Student: What surface does this nanobody cover on its target, a DUF2267 domain-containing protein from Salinisphaera?

The target sequence is MQTETLTAAVHNSCPDLDAQRVAQCTLITLDALGEHLSTETGDRVASGLPDDAAGALRSGSRRADTTGESVKIGVFLDKVRTRTELPPEQADSLTYAVAITLAHMLDESRVQLLRDRLPSELDRLFRD

The starting nanobody is EVQLVESGGGLVQAGGSLRLSCVASGIELSDDLNAWYRQPPGNERDWVATIYGGLKLYADSVKGRFTVSRDNAKNTLYLQMNSLEPEDTATYYCWDLYDYIWGQGTLVTVSS

Structure prediction before any mutation:
């Protein structure tokens, strides 16, 4: 899978943003998500992603190397809002679009690993 | 201490060119996501361009006119601005995702 395919899928859920802005914000969101994973989990999930997306996820997990931490979903959403510089509604919609796109594009074992190892409150990103 | 310092702003006539520089200290820019933003007088900060590895992304308003680049040996981010328009007048900021840090800004004024 190519990075363009992943960001195009995210863009379909964020049509008010231009495609290259969506691509930038997708990378920022993946980095932020990676901050809530251990390096090992980040590397395993990233191995199923295109190069740029994989790099973003790995960057976050290697920097933070998080295990066992809890985080409220509102705190995570605020981190993405701040880092993307998007209005809150757009940032939140993009965050959910990224999570849903990962769930549809990764193989089932990597999706399960990701959802099992993320803090439990962040599993809400993968639900309706 | 980690710092980003922009330079190269100034007054230029419409149709002209400028090259902005952003020198990083305390961090290495290589393999990181870096971006340029701008804040027009009295307005919100707008995204301009992003560089991440070999990937370069541009806002629609600057595409084809601006080029982002990075010289890893000099630890410097660049923004080449061509065919400048009065609407490009703004304070330009460089940004680093890894440390979530902004530079102080450099003012670009484009006169008609």
């Amino acid at each position: 899978m190519q990075t363009e395919t992943l960001t195009a899928a995210v863009h379909n859920s964020c049509p008010d943003l231009d495609a290259q802005r969506v691509a930038q914000c997708t990378l920022i969101t993946l980095d932020a998500l990676g901050e809530h994973l251990s390096t090992e989990t980040g590397d395993r999930v990233a191995s199923g992603l295109p190069d740029d997306a994989a790099g973003a996820l790995r960057s976050g997990s290697r920097r933070a190397d998080t295990t066992g931490e809890s985080v409220k979903i509102g705190v995570f959403l605020d981190k993405v809002r701040t880092r993307t510089e998007l209005p809150p509604e757009q940032a939140d919609s993009l965050t959910y679009a990224v999570a849903i796109t990962l769930a549809h594009m990764l193989d089932e074992s990597r999706v399960q690993l990701l959802r099992d190892r993320l803090p439990s409150e962040l599993d809400r990103l993968f639900r309706d | 201490e980690v710092q980003l310092v922009e330079s190269g702003g100034g007054l230029v006539q419409a149709g002209g060119s400028l090259r902005l520089s952003c020198v990083a200290s305390g961090i290495e820019l290589s393999d990181d996501l870096n971006a340029w933003y701008r804040q027009p007088p009295g307005n919100e900060r707008d995204w301009v361009a992003t560089i991440y590895g070999g990937l370069k992304l541009y806002a629609d308003s600057v595409k084809g006119r601006f080029t982002v680049s990075r010289d890893n040996a000099k630890n410097t981010l660049y923004l080449q601005m061509n065919s400048l328009e009065p609407e490009d007048t703004a304070t330009y900021y460089c940004w680093d995702l890894y440390d979530y840090i902004w530079g102080q800004g450099t003012l670009v004024t484009v006169s008609s």

Tutor: A mostly helical face: the target's Q20 to D31, D52 to R63, and T82 to E85. Numbering runs sequentially along each chain, without an antibody scheme. All structures here are computed, so every effect on binding is a prediction rather than a measurement.

Student: What does W95D, in the binder's CDR3, do to affinity?

Tutor: It lowers predicted affinity sharply. W95 rests against the target's I28, and with aspartate the model finds no reliable binding arrangement. A small, charged group is probably a poor partner for that hydrophobic side chain.

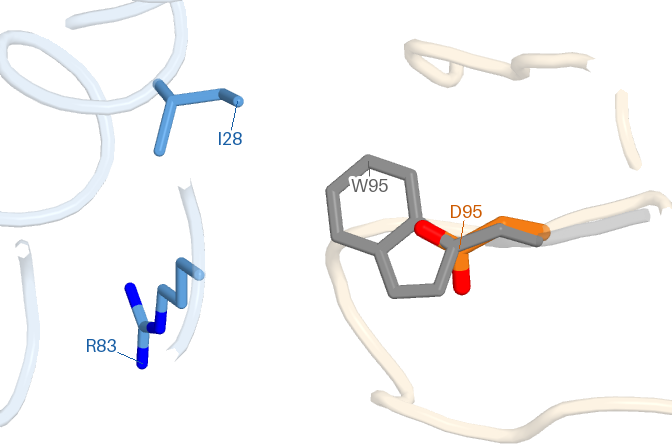
W95D near the target's I28 and R83, with the old side chain gray, the new one orange and target residues blue. Each close-up shows one of several predicted models, with close polar atoms joined by dashes; the discussion ignores those that don't recur across predictions.

Student: Does L97K, also in CDR3, make the association less stable?

Tutor: Yes, much less stable in the prediction. L97 lies against the target's I28 and D31. Lysine might seem suited to D31, but no dependable pose emerges, suggesting that leucine's nonpolar fit matters more.

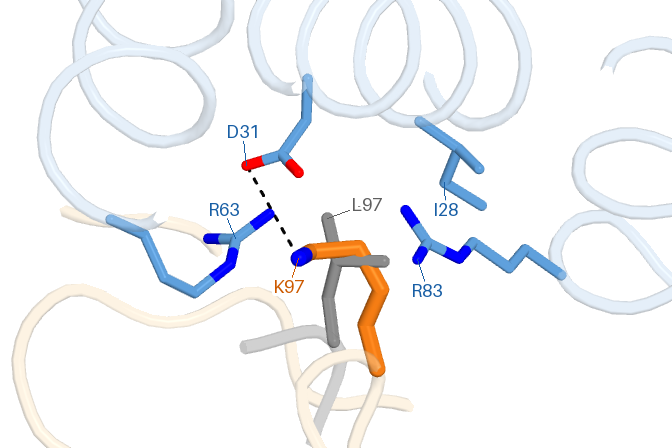
L97K with the target's I28, D31, R63 and R83.

Student: Does the CDR2 variant Y52Q bind less well than the best design so far?

Tutor: Yes, it is predicted to bind less well. The binder's Y52 touches the target's D52 and hydrogen-bonds to the backbone of G55 and A56. Glutamine can form hydrogen bonds but lacks the ring, and its pose is uncertain.

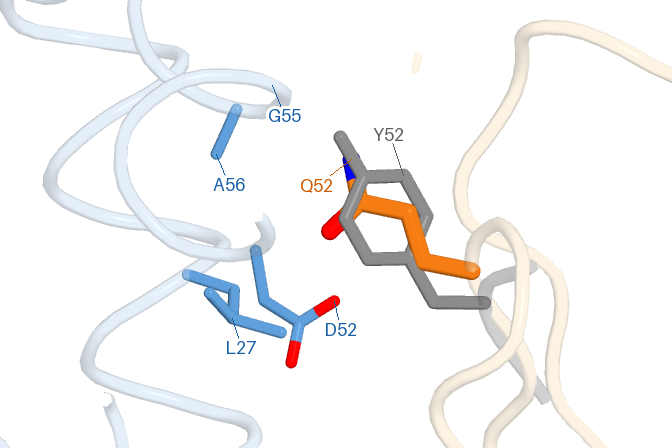
Y52Q with the target's L27, D52, G55 and A56.

Student: Is Y52S a stronger binder or a weaker one?

Tutor: A weaker one, as modelled, with no trustworthy pose. Serine keeps a hydroxyl, but is probably too short to reach the target backbone or cover the same surface.

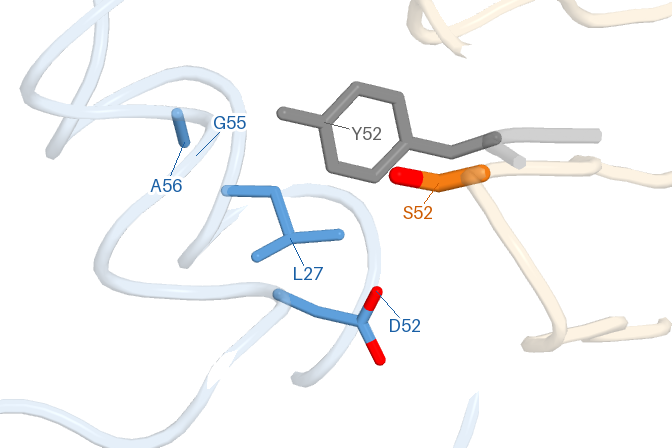
Y52S with the target's L27, D52, G55 and A56.

Student: Tighter or looser binding after T50Q, in CDR2?

Tutor: Far looser, by prediction. T50 nestles against the target's Q24 and hydrogen-bonds to it. The variant has no convincing placement, perhaps because glutamine is too long for that space.

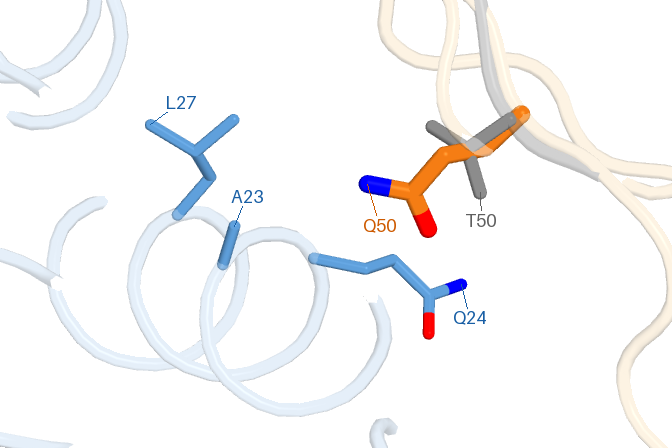
T50Q laid onto the earlier design's pose, with the target's A23, Q24 and L27.

Student: What does L55R, in the same loop, do to affinity?

Tutor: Computed affinity falls steeply. The binder's L55 leans on the target's D52. Arginine could in principle form a salt bridge there, yet no reliable complex results. Leucine's compact shape may count for more than an opposite charge.

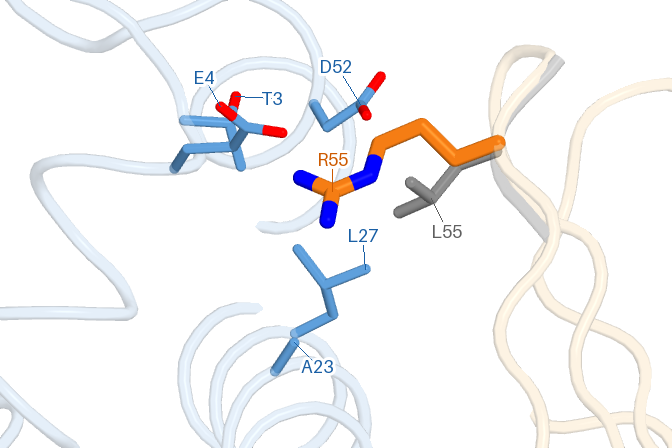
L55R with the target's T3, E4, A23, L27 and D52.

Student: Does Y100N, in CDR3, make the association less stable?

Tutor: No, the modelled association becomes more stable. Y100 touches the target's T82 and R83 and hydrogen-bonds to the T82 backbone, whereas asparagine makes no lasting contact. The contacts don't explain the gain, though the ring is evidently dispensable. Y100N is carried forward in the best design so far.

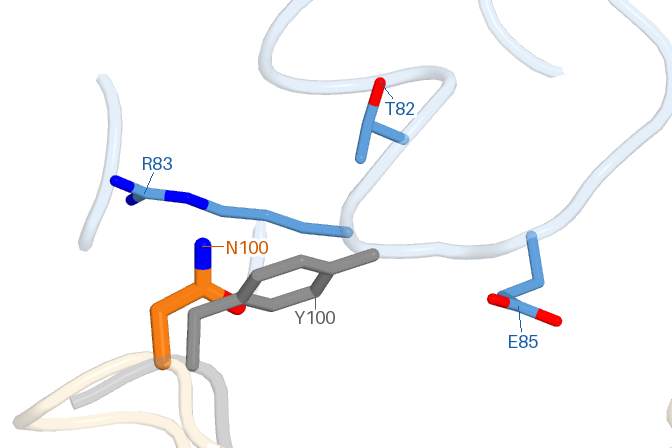
Y100N with the target's T82, R83 and E85.

Student: Does W95Y bind less well than that design?

Tutor: Yes, far less well in the prediction, and its pose is unresolved. Tyrosine is still aromatic, but smaller than tryptophan. Taken with W95D, this suggests that covering the target's I28 takes the broad double ring.

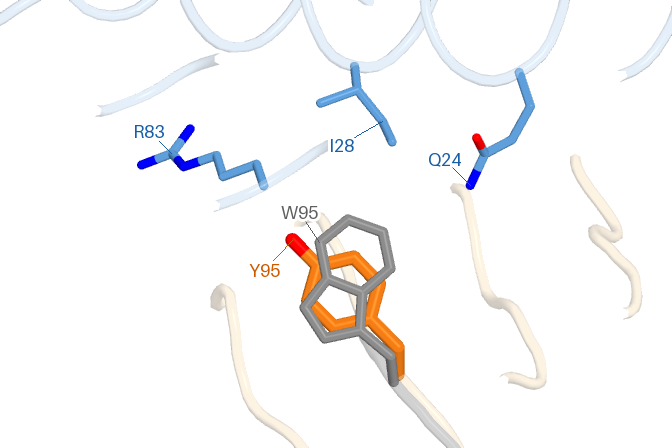
W95Y with the target's Q24, I28 and R83.

Student: Is L57G, in CDR2, a stronger binder or a weaker one?

Tutor: A much weaker one, as computed. L57 spans the target's Q20, A23 and Q24 along one helix. Glycine has no side chain to cover them and may also loosen the backbone; the binder finds no clear seat.

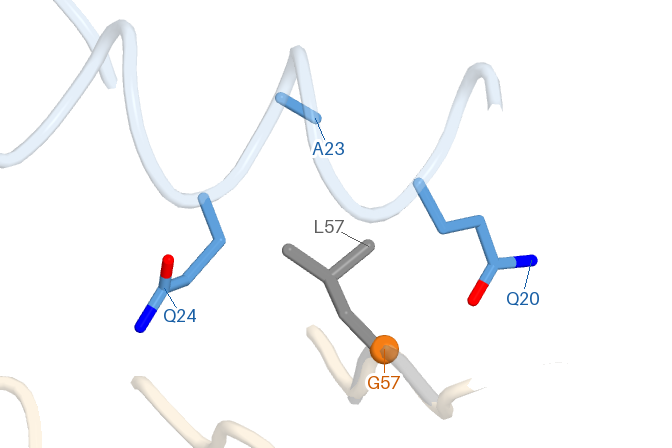
L57G laid onto the earlier design's pose, with the target's Q20, A23 and Q24.

Student: Tighter or looser after T50Q, now with N100 present?

Tutor: Again far looser in the model, with no dependable pose. The change in CDR3 apparently does nothing to make up for disturbing threonine's fit against the target's Q24.

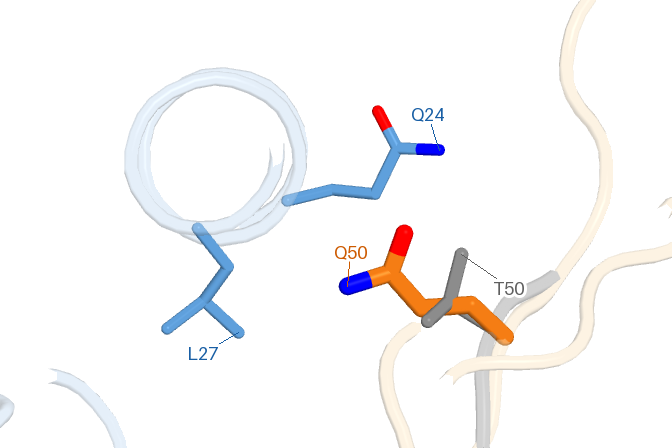
T50Q laid onto the earlier design's pose, with the target's Q24 and L27.

Student: What does Y52L do to affinity?

Tutor: It lowers predicted affinity greatly. In this design, Y52 touches the target's L27 and D52 and hydrogen-bonds to the A56 backbone; leucine only touches A56. The binder's W95 and L97 gain contact with the target's R83, but its L57 and Y58 lose Q20, and its D60 loses D18. The binder seems to shift, so hydrophobic character alone appears insufficient here.

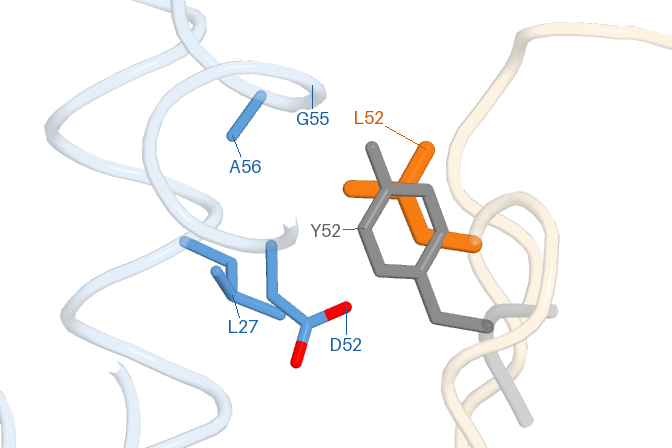
Y52L with the target's L27, D52, G55 and A56.

Student: Does Y98F, in CDR3, make the association less stable?

Tutor: Yes, it is predicted to be less stable. Both rings lie against the target's R63, and F98 even adds a hydrogen bond to it through the binder's backbone. Those contacts don't account for the loss; possibly this polar neighborhood disfavors a wholly nonpolar side chain.

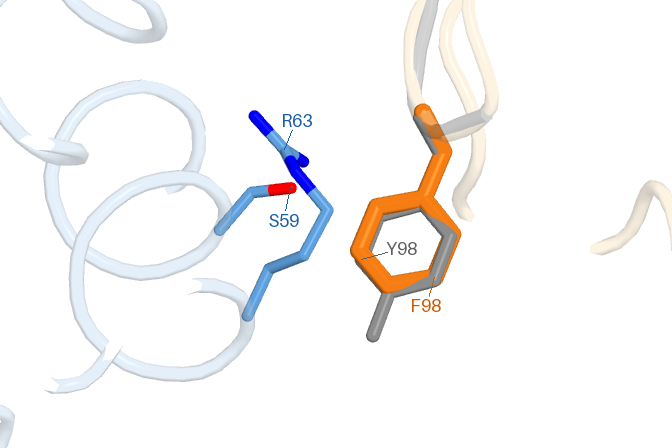
Y98F with the target's S59 and R63.

Student: Does T50H bind less well than the best design so far?

Tutor: Yes, it is expected to bind far less well, and its placement is doubtful. Histidine, like glutamine, can hydrogen-bond but is larger than threonine, which again suggests little room beside the target's Q24.

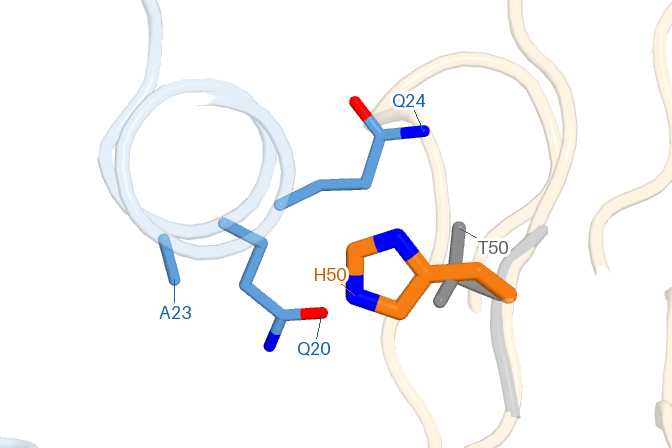
T50H laid onto the earlier design's pose, with the target's Q20, A23 and Q24.

Student: Is Y98H a stronger binder or a weaker one?

Tutor: A stronger one, by prediction. Histidine keeps tyrosine's contact with the target's R63, so that contact alone doesn't explain the improvement. A smaller, more polar ring may suit this edge of the site. Y98H joins Y100N in the best design so far.

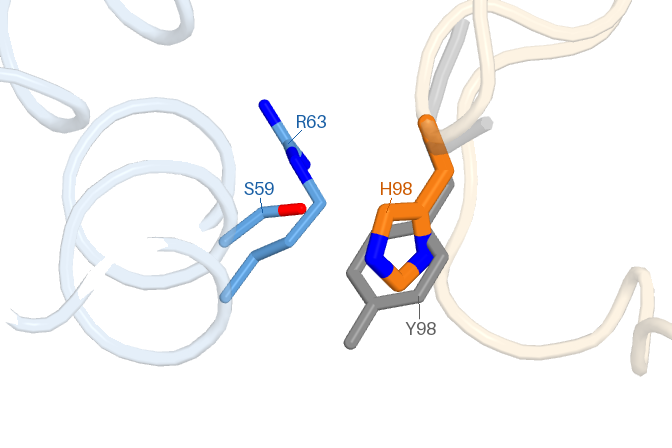
Y98H with the target's S59 and R63.

Student: Tighter or looser after L97S?

Tutor: Much looser, as modelled, with no settled pose. Serine gives up the bulk that leucine sets against the target's I28 and D31. Both a long charged replacement and a short polar one fare badly, pointing to a need for hydrophobic packing.

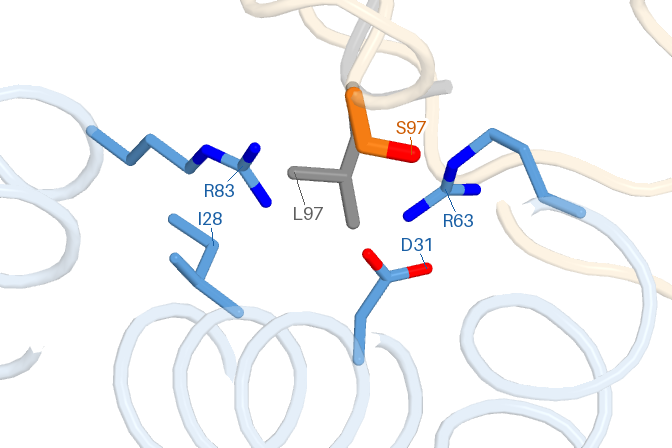
L97S with the target's I28, D31, R63 and R83.

Student: What does Y52F do to affinity?

Tutor: It raises predicted affinity. Here Y52 touches the target's G55 and hydrogen-bonds to the backbone of G55 and A56. Phenylalanine gives up those bonds and lies against both residues. Given the results for glutamine, serine and leucine, the flat ring is probably what matters, since such small target residues let it come close to the helix. Y52F is carried forward too.

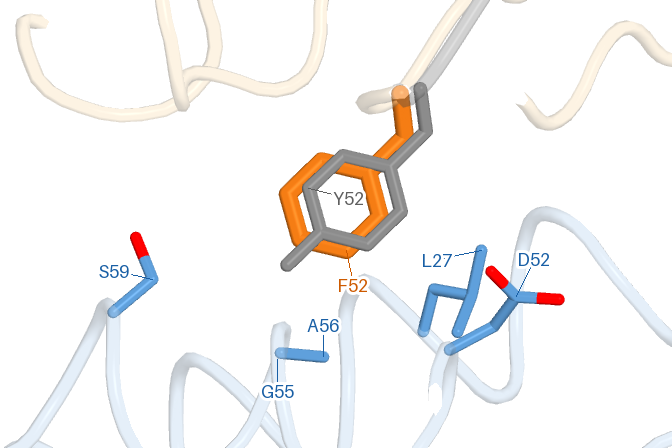
Y52F with the target's L27, D52, G55, A56 and S59.

Student: Does H98E make the association less stable?

Tutor: No, predicted stability is about the same. In the design carrying F52, H98 hydrogen-bonds to the target's D31, S59 and R63. Glutamate keeps only the packing against R63, and the binder's K63 loses touch with the target's Q20. Either those hydrogen bonds add little, or a negative charge near arginine compensates. H98 stays.

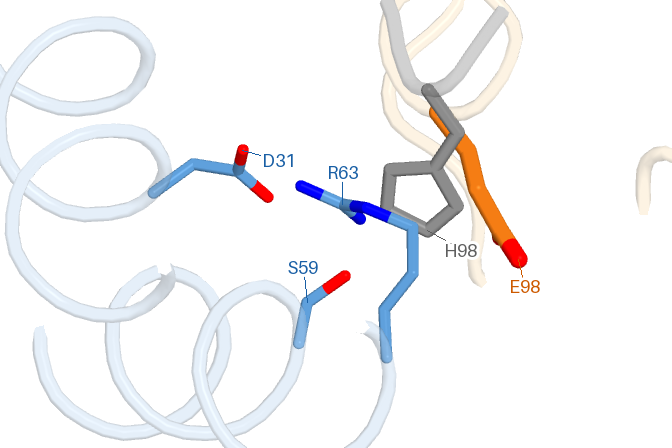
H98E with the target's D31, S59 and R63.

Student: Which design comes out best overall?

Tutor: The one combining Y52F, Y98H and Y100N. It has a confidently modelled interface and is predicted to bind far better than the starting nanobody.

Its sequence is EVQLVESGGGLVQAGGSLRLSCVASGIELSDDLNAWYRQPPGNERDWVATIFGGLKLYADSVKGRFTVSRDNAKNTLYLQMNSLEPEDTATYYCWDLHDNIWGQGTLVTVSS

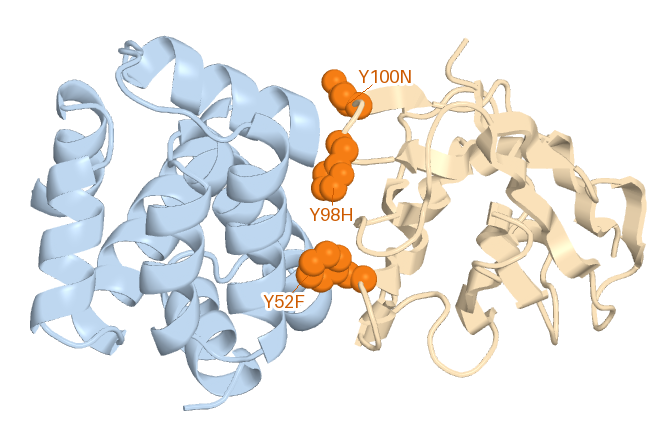
The final complex, with the target pale blue, the binder pale orange and the side chains changed by Y52F, Y98H and Y100N as orange spheres.

Student: So what does this target want from a binder?

Tutor: The predictions favor close-fitting cover of the helix running from the target's Q20 to D31. On the binder, that means a small T50 hydrogen-bonding to Q24, L57 across Q20, A23 and Q24, and hydrophobic W95 and L97 over I28, both also reaching R83 in the final design. They favor leucine at binder position 55 against the target's D52, and an aromatic ring at position 52, preferably phenylalanine, against G55 and A56. Position 98 does best with polar histidine or glutamate beside the target's R63, while position 100 needs no direct contact.

The binder's framework contributes too, with Y37 hydrogen-bonding to the target's Q24, W47 covering Q20, R21 and Q24, and R45 forming a salt bridge with E85, though no variant tests these.

The predictions argue against enlarging position 50, removing the ring at 52, shrinking 57, 95 or 97, or putting phenylalanine at 98. They also discourage swapping the leucines at 55 and 97 for positive charges just because a target aspartate lies nearby.